Client: A lone tryptophan sits among the arginines of this site on a DUF1440 domain-containing protein from Microvirga.

The target sequence is: MQMEHKQESVLAGASKGAVAGGVAVWVMDQVDWYMYNHEDLEARRQTQRVRPGGLDPAHAIANKVAGAFGKELSPRQPHPAGIAVHYSLGIGPGALYGAMQDRAPALGVGRGALFGLGLFLLQDELVNAATGLSARPRQYPWQAHARGLIAHIVYGVVTDTLLRVLKGSGRSTRYARDEQAHFRNGRPAEEARYREDQPFDDQRHAPPSRPYPAEQSRGASSIH

The starting minibinder is: MYQLDDEDGELYEAPSDDADEVEAFIREQGLDPDESSEWFVYDPDQGPYASMYASLQDFLDDLR

Folding the sequences together gives this model.
């Protein structure tokens, strides 16, 4: 039964969340990029100077992984491996958010703003510093913290918005398909008798057979 | 356009994306491409990323 497949909505939610998160990373990058280019030069220099190896955390991860396999990545930024890690770090949490949204509604508070804030605090302010992917938070200028916070709020809100759109589109399609099936089962005489206010109507009295669609009468629809 | 930022806090804005023009600019500024120094190269058209090189010659080699 279609309704009993709600157990598998976790996978569908994760898939939709992954797509939403990936797109949200791109949107976040546009905002982050704009802020970085207009940030006070000395604040930008301080950020660059304190970053371990001059790398943002995603590129630092990519370099550490390459080094584990005895490889050395080009110093040119952006590097494809770093960009891949960067998107993974947004796609992953997006997938998790999409999978967990129905089970943890508190995560949806603020239309994804809480999700974005939590990700910023956990990932950028705690984990990156604790793992050496970034310097201590106190070494960064306030502009770096503000930019990171704003960027992740944008990411969270965009992820949630897109996730709602993707889930709404799926529901609309199922609803339209369910109505078509309902109408086809009652089509010969029942289209006007059964109200459409009961879309889950029991089909124990299924109609005998469905005619396929009749050809249109060409002149009927365009004539007064 | 590349922004070349050294440890001394000097910021140089290259006039072009072409490697030969960038090299000419570097030499025109009195910089030695072979000098060992920590350089951050930033391209505002590529995103919020800065590449770190041990010399400007390393950057020029990577650009070519």
């Amino acid at each position: 039964m279609q309704m009993e497949h709600k157990q598998e909505s976790v996978l569908a939610g994760a898939s939709k969340g992954a797509v939403a998160g990936g797109v949200a990373v791109w949107v976040m990058d546009q905002v982050d990029w704009y802020m970085y280019n207009h940030e006070d030069l000395e604040a930008r220099r301080q950020t660059q100077r304190v970053r371990p190896g001059g790398l943002d955390p995603a590129h630092a991860i990519a370099n550490k992984v390459a080094g584990a396999f005895g490889k050395e990545l080009s110093p040119r930024q952006p590097h494809p491996a770093g960009i891949a890690v960067h998107y993974s770090l947004g796609i992953g949490p997006g997938a998790l958010y999409g999978a967990m949204q129905d089970r943890a509604p508190a995560l949806g508070v603020g239309r994804g703003a809480l999700f974005g804030l939590g990700l910023f605090l956990l990932q950028d302010e705690l984990v990156n510093a604790a793992t050496g992917l970034s310097a201590r938070p106190r070494q960064y200028p306030w502009q770096a913290h503000a930019r990171g916070l704003i960027a992740h709020i944008v990411y969270g809100v965009v992820t949630d918005t897109l996730l709602r759109v993707l889930k709404g589109s799926g529901r609309s399609t199922r609803y339209a398909r369910d109505e078509q099936a309902h109408f086809r089962n009652g089509r010969p005489a029942e289209e006007a008798r059964y109200r459409e206010d009961q879309p889950f109507d029991d089909q124990r009295h299924a109609p005998p057979s469905r005619p396929y669609p009749a050809e249109q009468s060409r002149g009927a629809s365009s004539i007064h | 356009m590349y922004q070349l930022d050294d440890e001394d806090g000097e910021l140089y804005e290259a006039p072009s994306d072409d490697a030969d023009e960038v090299e000419a600019f570097i030499r025109e500024q009195g910089l030695d491409p072979d000098e060992s120094s920590e350089w951050f190269v930033y391209d505002p058209d590529q995103g919020p990323y800065a590449s770190m090189y041990a010399s400007l010659q390393d950057f020029l080699d990577d650009l070519r």

How should I read the effects of substitutions in the binder?

Consultant: As plausible estimates. Both structures and outcomes are computed, not measured.

Client: What about Q3E, F40E and G47P together? Q3 hydrogen-bonds to target R44, F40 rests on target Q48, and G47 grazes target W33.

Consultant: This mutant is a poorer predicted binder, so the starting design stays. P47 gains contacts with target W33 and N37, and E40 still meets Q48, but E3 loses the hydrogen bond. That loss may contribute, though no substitution is isolated.

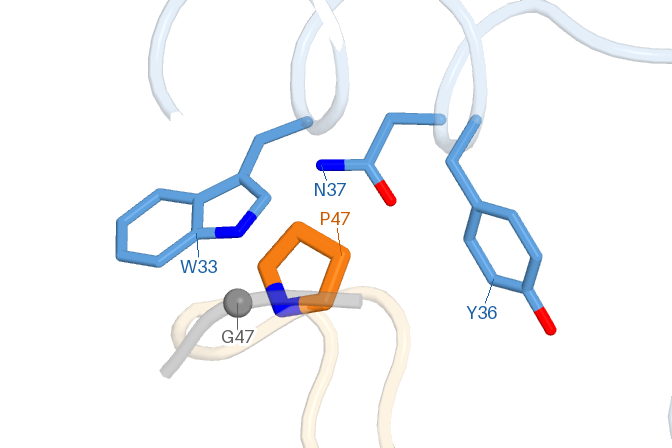
G47P near target W33, Y36 and N37, with the old side chain gray, the new one orange and target residues blue. Throughout, dashed lines are the polar contacts of just the one model drawn; the text goes by what most predictions agree on, which may be fewer bonds.

Client: And E10W, L11W and P44W? E10 brushes target R45, L11 lies against target L41, and the P44 backbone hydrogen-bonds to target N37.

Consultant: Predicted affinity is far lower, and the binder cannot be placed reliably. Three bulky rings may be too much for these loops.

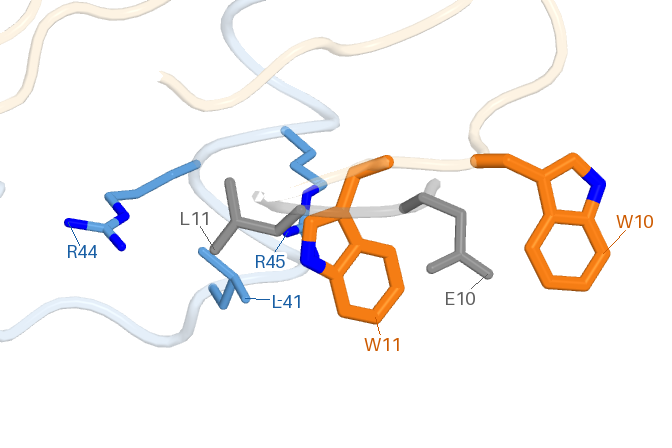
L11W and E10W near target L41, R44 and R45.

Client: What do Y49A and S51A do? Y49 nestles among target D56, H59, Q77, P78 and I83. S51 touches target R76 and hydrogen-bonds to the Q77 backbone.

Consultant: They are predicted to weaken binding greatly, leaving no dependable arrangement. Alanine can neither fill the tyrosine's space nor supply serine's hydroxyl, and either loss could matter.

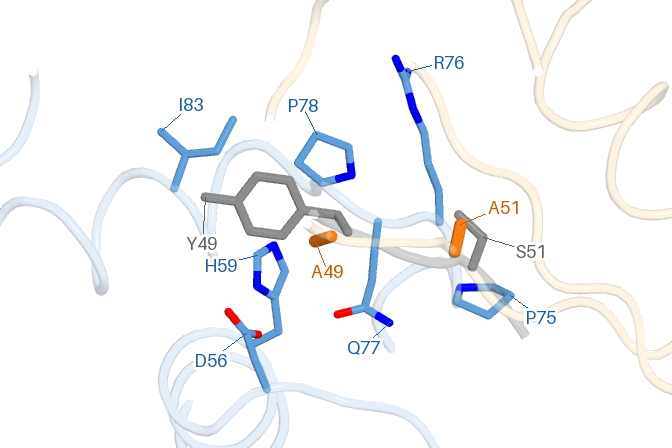
Y49A and S51A with target D56, H59, P75, R76, Q77, P78 and I83.

Client: How about Y53N alone? This third-strand tyrosine leans on target P75.

Consultant: The calculation strongly disfavors it, and the binder's position becomes uncertain. Aromatic rings stack well on proline, which asparagine probably cannot imitate, though the ring may also support the binder's fold.

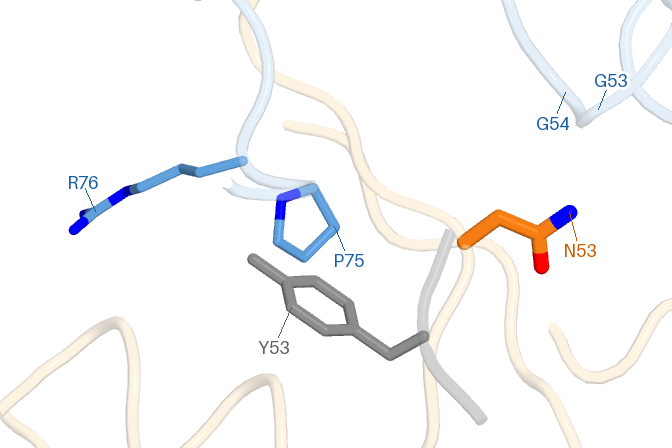
Y53N overlaid on the earlier pose, near target G53, G54, P75 and R76.

Client: What if P44D is paired with G47L? In this loop, P44 has its backbone bond to target N37, and G47 skims target W33.

Consultant: The pair is expected to enhance affinity and gives the best design so far. D44 has no stable partner, and L47 hardly reaches W33. Binder Y42 switches its hydrogen bond from target N37 to Y36, while packing on target P75 and R76 is reduced. These contacts don't clearly explain the gain.

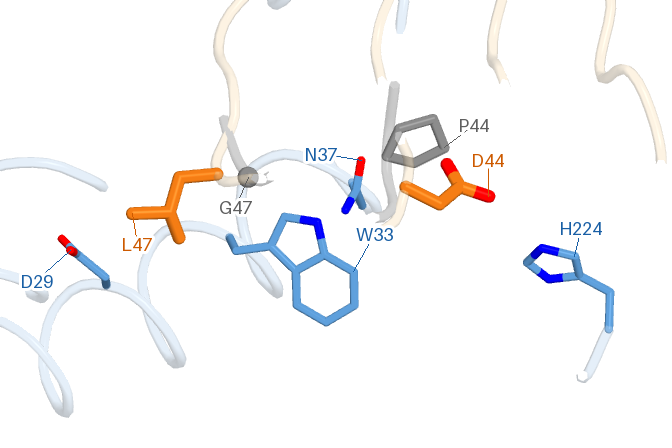
G47L and P44D with target D29, W33, N37 and H224.

Client: From there, what about Y42W, Y49H and Y53Q? Y42 contacts target Y36 and R44, Y49 occupies the patch around target H59, and Y53 now just brushes target R76.

Consultant: That is a much poorer predicted binder, with no trustworthy placement. Tryptophan may crowd position 42, and histidine offers less hydrophobic surface at 49, but the effects cannot be separated.

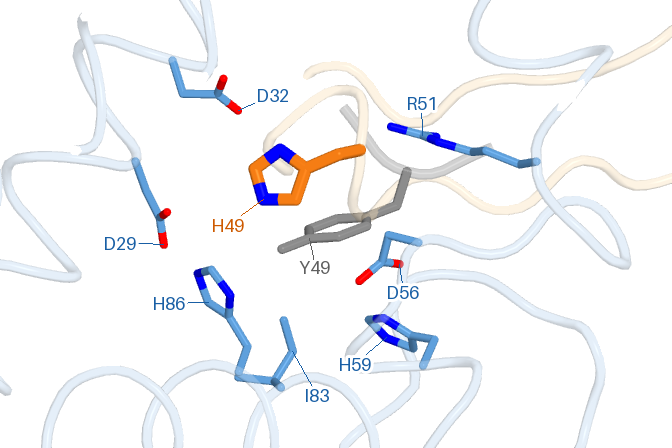
Y49H overlaid on the earlier pose, among target D29, D32, R51, D56, H59, I83 and H86.

Client: And E7L? This loop glutamate touches target R45 and forms a salt bridge with target R49.

Consultant: Predicted affinity is higher, so L7 joins the best design so far. It lies across target R45, Q48 and R49, and its backbone hydrogen-bonds to R49. The hydrocarbon stems of those side chains apparently reward packing more than their tips reward charge pairing.

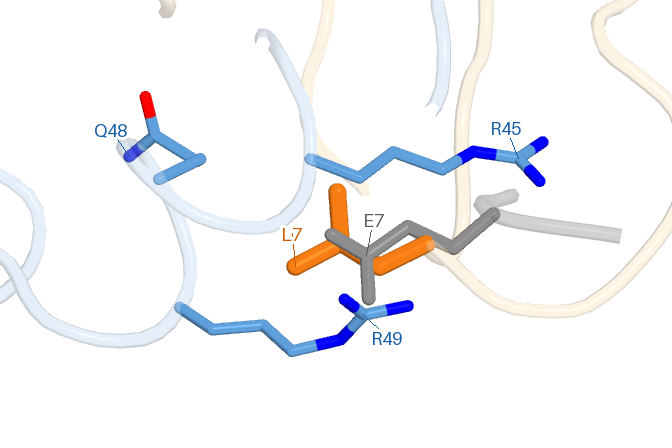
E7L beside target R45, Q48 and R49.

Client: What happens with L7D, replacing the leucine that spans those three target residues?

Consultant: It is expected to reduce affinity, and leucine stays. Aspartate forms salt bridges with both arginines but loses the backbone bond and some packing. Exposed salt bridges compete with water, so they probably repay too little.

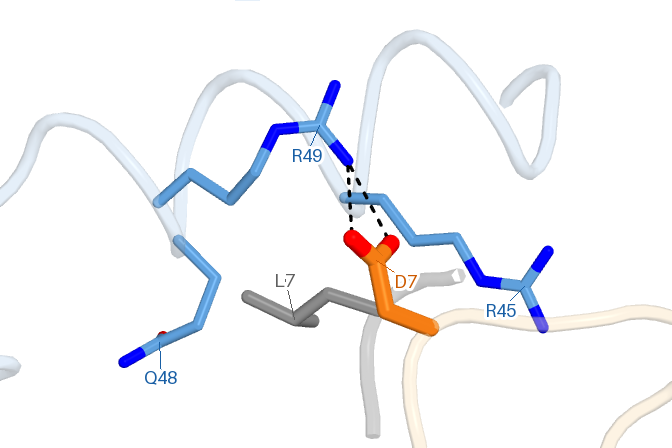
L7D beside target R45, Q48 and R49.

Client: How does L63H fare? L63, in the second helix, scarcely reaches target R76.

Consultant: Predicted binding is essentially unchanged, and the mutant is set aside. H63 settles against R76, while binder Y2 loses its hydrogen bond there, perhaps an even trade.

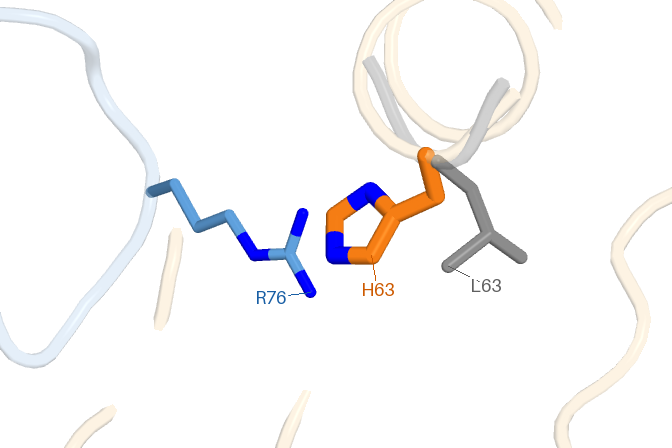
L63H next to target R76.

Client: And G9E? This loop glycine's backbone hydrogen-bonds to target R45.

Consultant: It is heavily disfavored by the calculation, and no convincing complex emerges despite the complementary charge. Glycine may permit a backbone turn that glutamate cannot comfortably adopt.

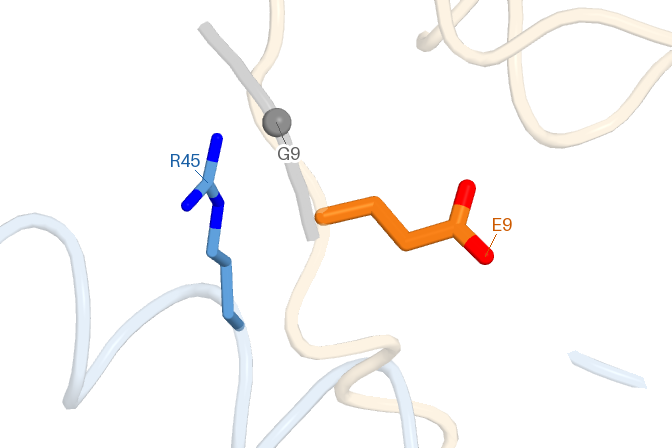
G9E overlaid on the earlier pose, near target R45.

Client: What about Q46L with Y49E? Q46 touches target P78, and Y49 sits between target D56, H59, Q77, P78 and I83.

Consultant: Together they are predicted to weaken binding. The binder shifts, with L46 still on P78. E49 forms a salt bridge with target R51 but loses I83 and brings a negative charge close to D56. That repulsion plausibly contributes.

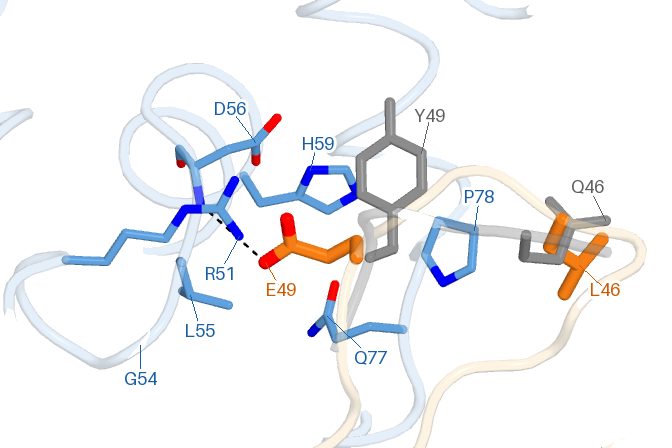
Y49E and Q46L with target R51, G54, L55, D56, H59, Q77 and P78.

Client: What does Y2W do? Y2, on the first strand, hydrogen-bonds to target R76.

Consultant: Expected affinity is about the same, so the best design so far stands. W2 only grazes R76, suggesting that the hydrogen bond is dispensable.

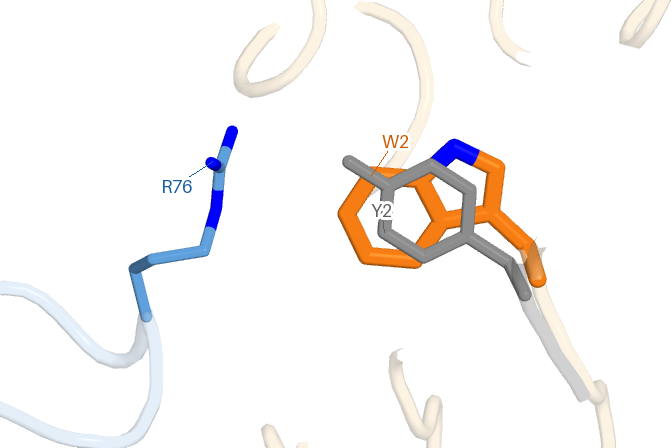
Y2W next to target R76.

Client: Suppose Y2W, L47G and L63H come together. Y2 bonds to target R76, L63 brushes it, and L47 now rests on target W33, Y36 and N37.

Consultant: This mutant is a better predicted binder and becomes the best design so far. H63 meets R76, W2 has no lasting contact, and G47 hardly touches W33. The binder shifts, its Q3 gaining a hydrogen bond to target N37 and its Y42 engaging target Y36 and R44. Since Y2W and L63H are each neutral alone, glycine may be what allows this resettling, but the combination could be needed.

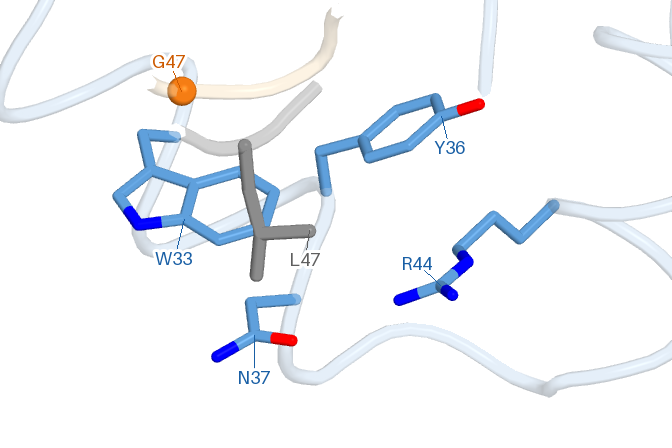
L47G near target W33, Y36, N37 and R44.

Client: And D8E on that design? D8 is a loop residue in faint contact with target R45.

Consultant: The calculation disfavors it. E8 touches R45 just as faintly, so the contacts offer no explanation.

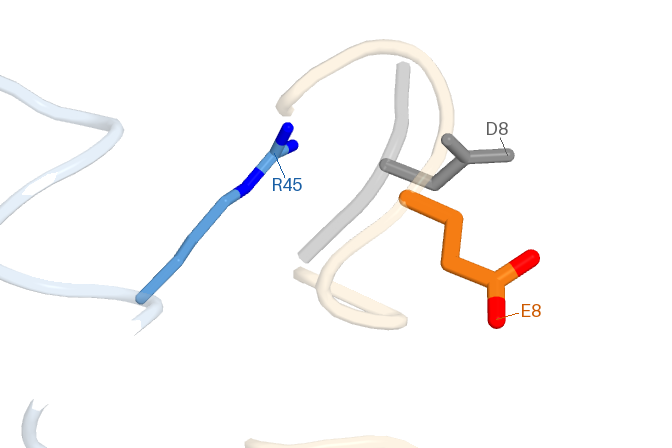
D8E near target R45.

Client: How about L7E with A50V? L7 covers target R45, Q48 and R49, while A50 skims target Q48 and Q77.

Consultant: Predicted affinity is much lower. V50 rests on Q48, E7 makes only a salt bridge to R49, and binder Q3 and Y42 lose hydrogen bonds. This fits the earlier preference for leucine, though valine may share the blame.

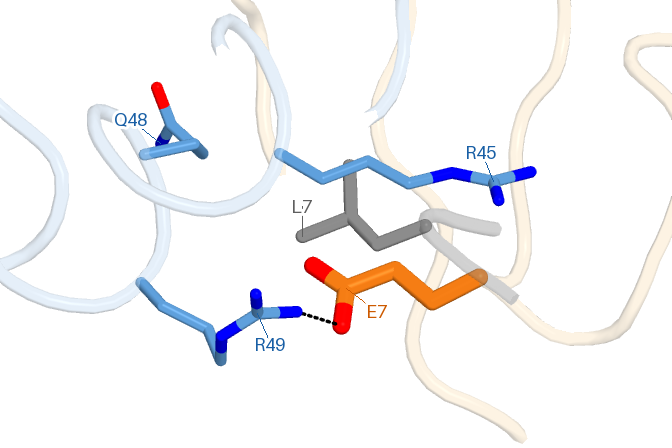
L7E beside target R45, Q48 and R49.

Client: What about Y42Q, D44Y and D62V? Y42 hydrogen-bonds to target Y36 and Q48 and leans on Y36 and R44. The D44 backbone bonds to target W33, and D62 holds target R76 by a salt bridge and a backbone bond.

Consultant: They are expected to reduce affinity sharply. The binder moves, Q42 and Y44 make only glancing contacts, and V62 lies on target P75 instead. Losing the ring at 42 and the charge at 62 could both contribute.

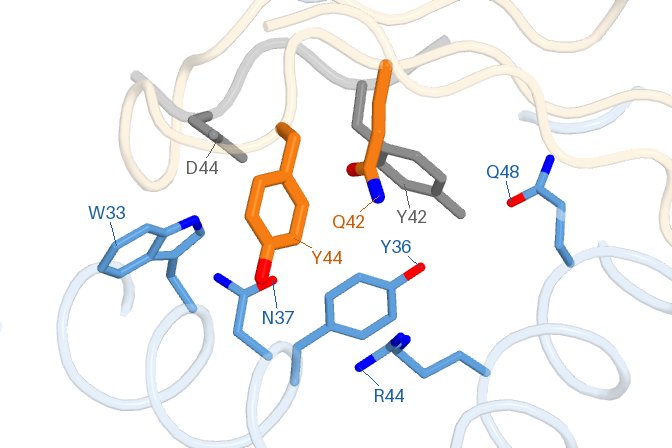
Y42Q and D44Y near target W33, Y36, N37, R44 and Q48.

Client: Which design comes out best overall?

Consultant: The one carrying Y2W, E7L, P44D and L63H, with position 47 back to glycine. It is a far better predicted binder than the start, with a confidently modelled interface.

Its sequence is: MWQLDDLDGELYEAPSDDADEVEAFIREQGLDPDESSEWFVYDDDQGPYASMYASLQDFLDDHR

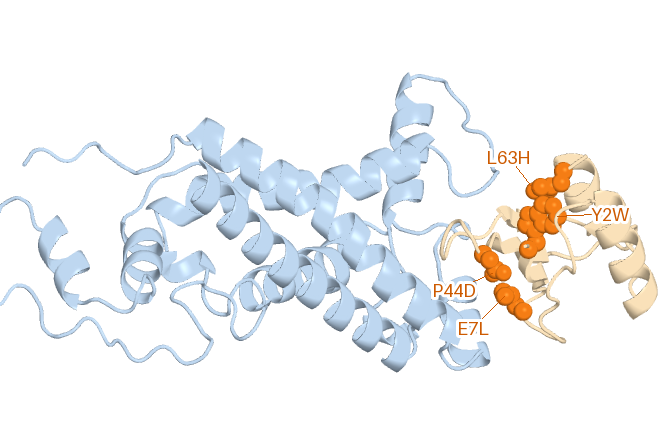
The final complex, with the target pale blue, the binder pale orange and side chains that differ from the start as orange spheres.

Client: So what does this target want from a binder?

Consultant: The predictions favor leucine at binder position 7, lying along target R45, Q48 and R49, followed by aspartate at 8 and glycine at 9. They favor keeping tyrosine at 42, against target Y36 and R44, and at 49, in the patch around target H59 and I83, although that evidence comes from combined substitutions. Tyrosine is also preferred to asparagine at 53, even though its target contact comes and goes.

Polar contacts complete the modelled interface: binder Q3 with target N37 and R44, binder D5 with target R45, binder S51 with the target Q77 backbone, and binder D62 with target R76. Binder positions 2 and 63 appear tolerant.

The predictions argue against shrinking the interface tyrosines, loading the loops with tryptophans, or adding acidic side chains merely because the site is rich in arginine.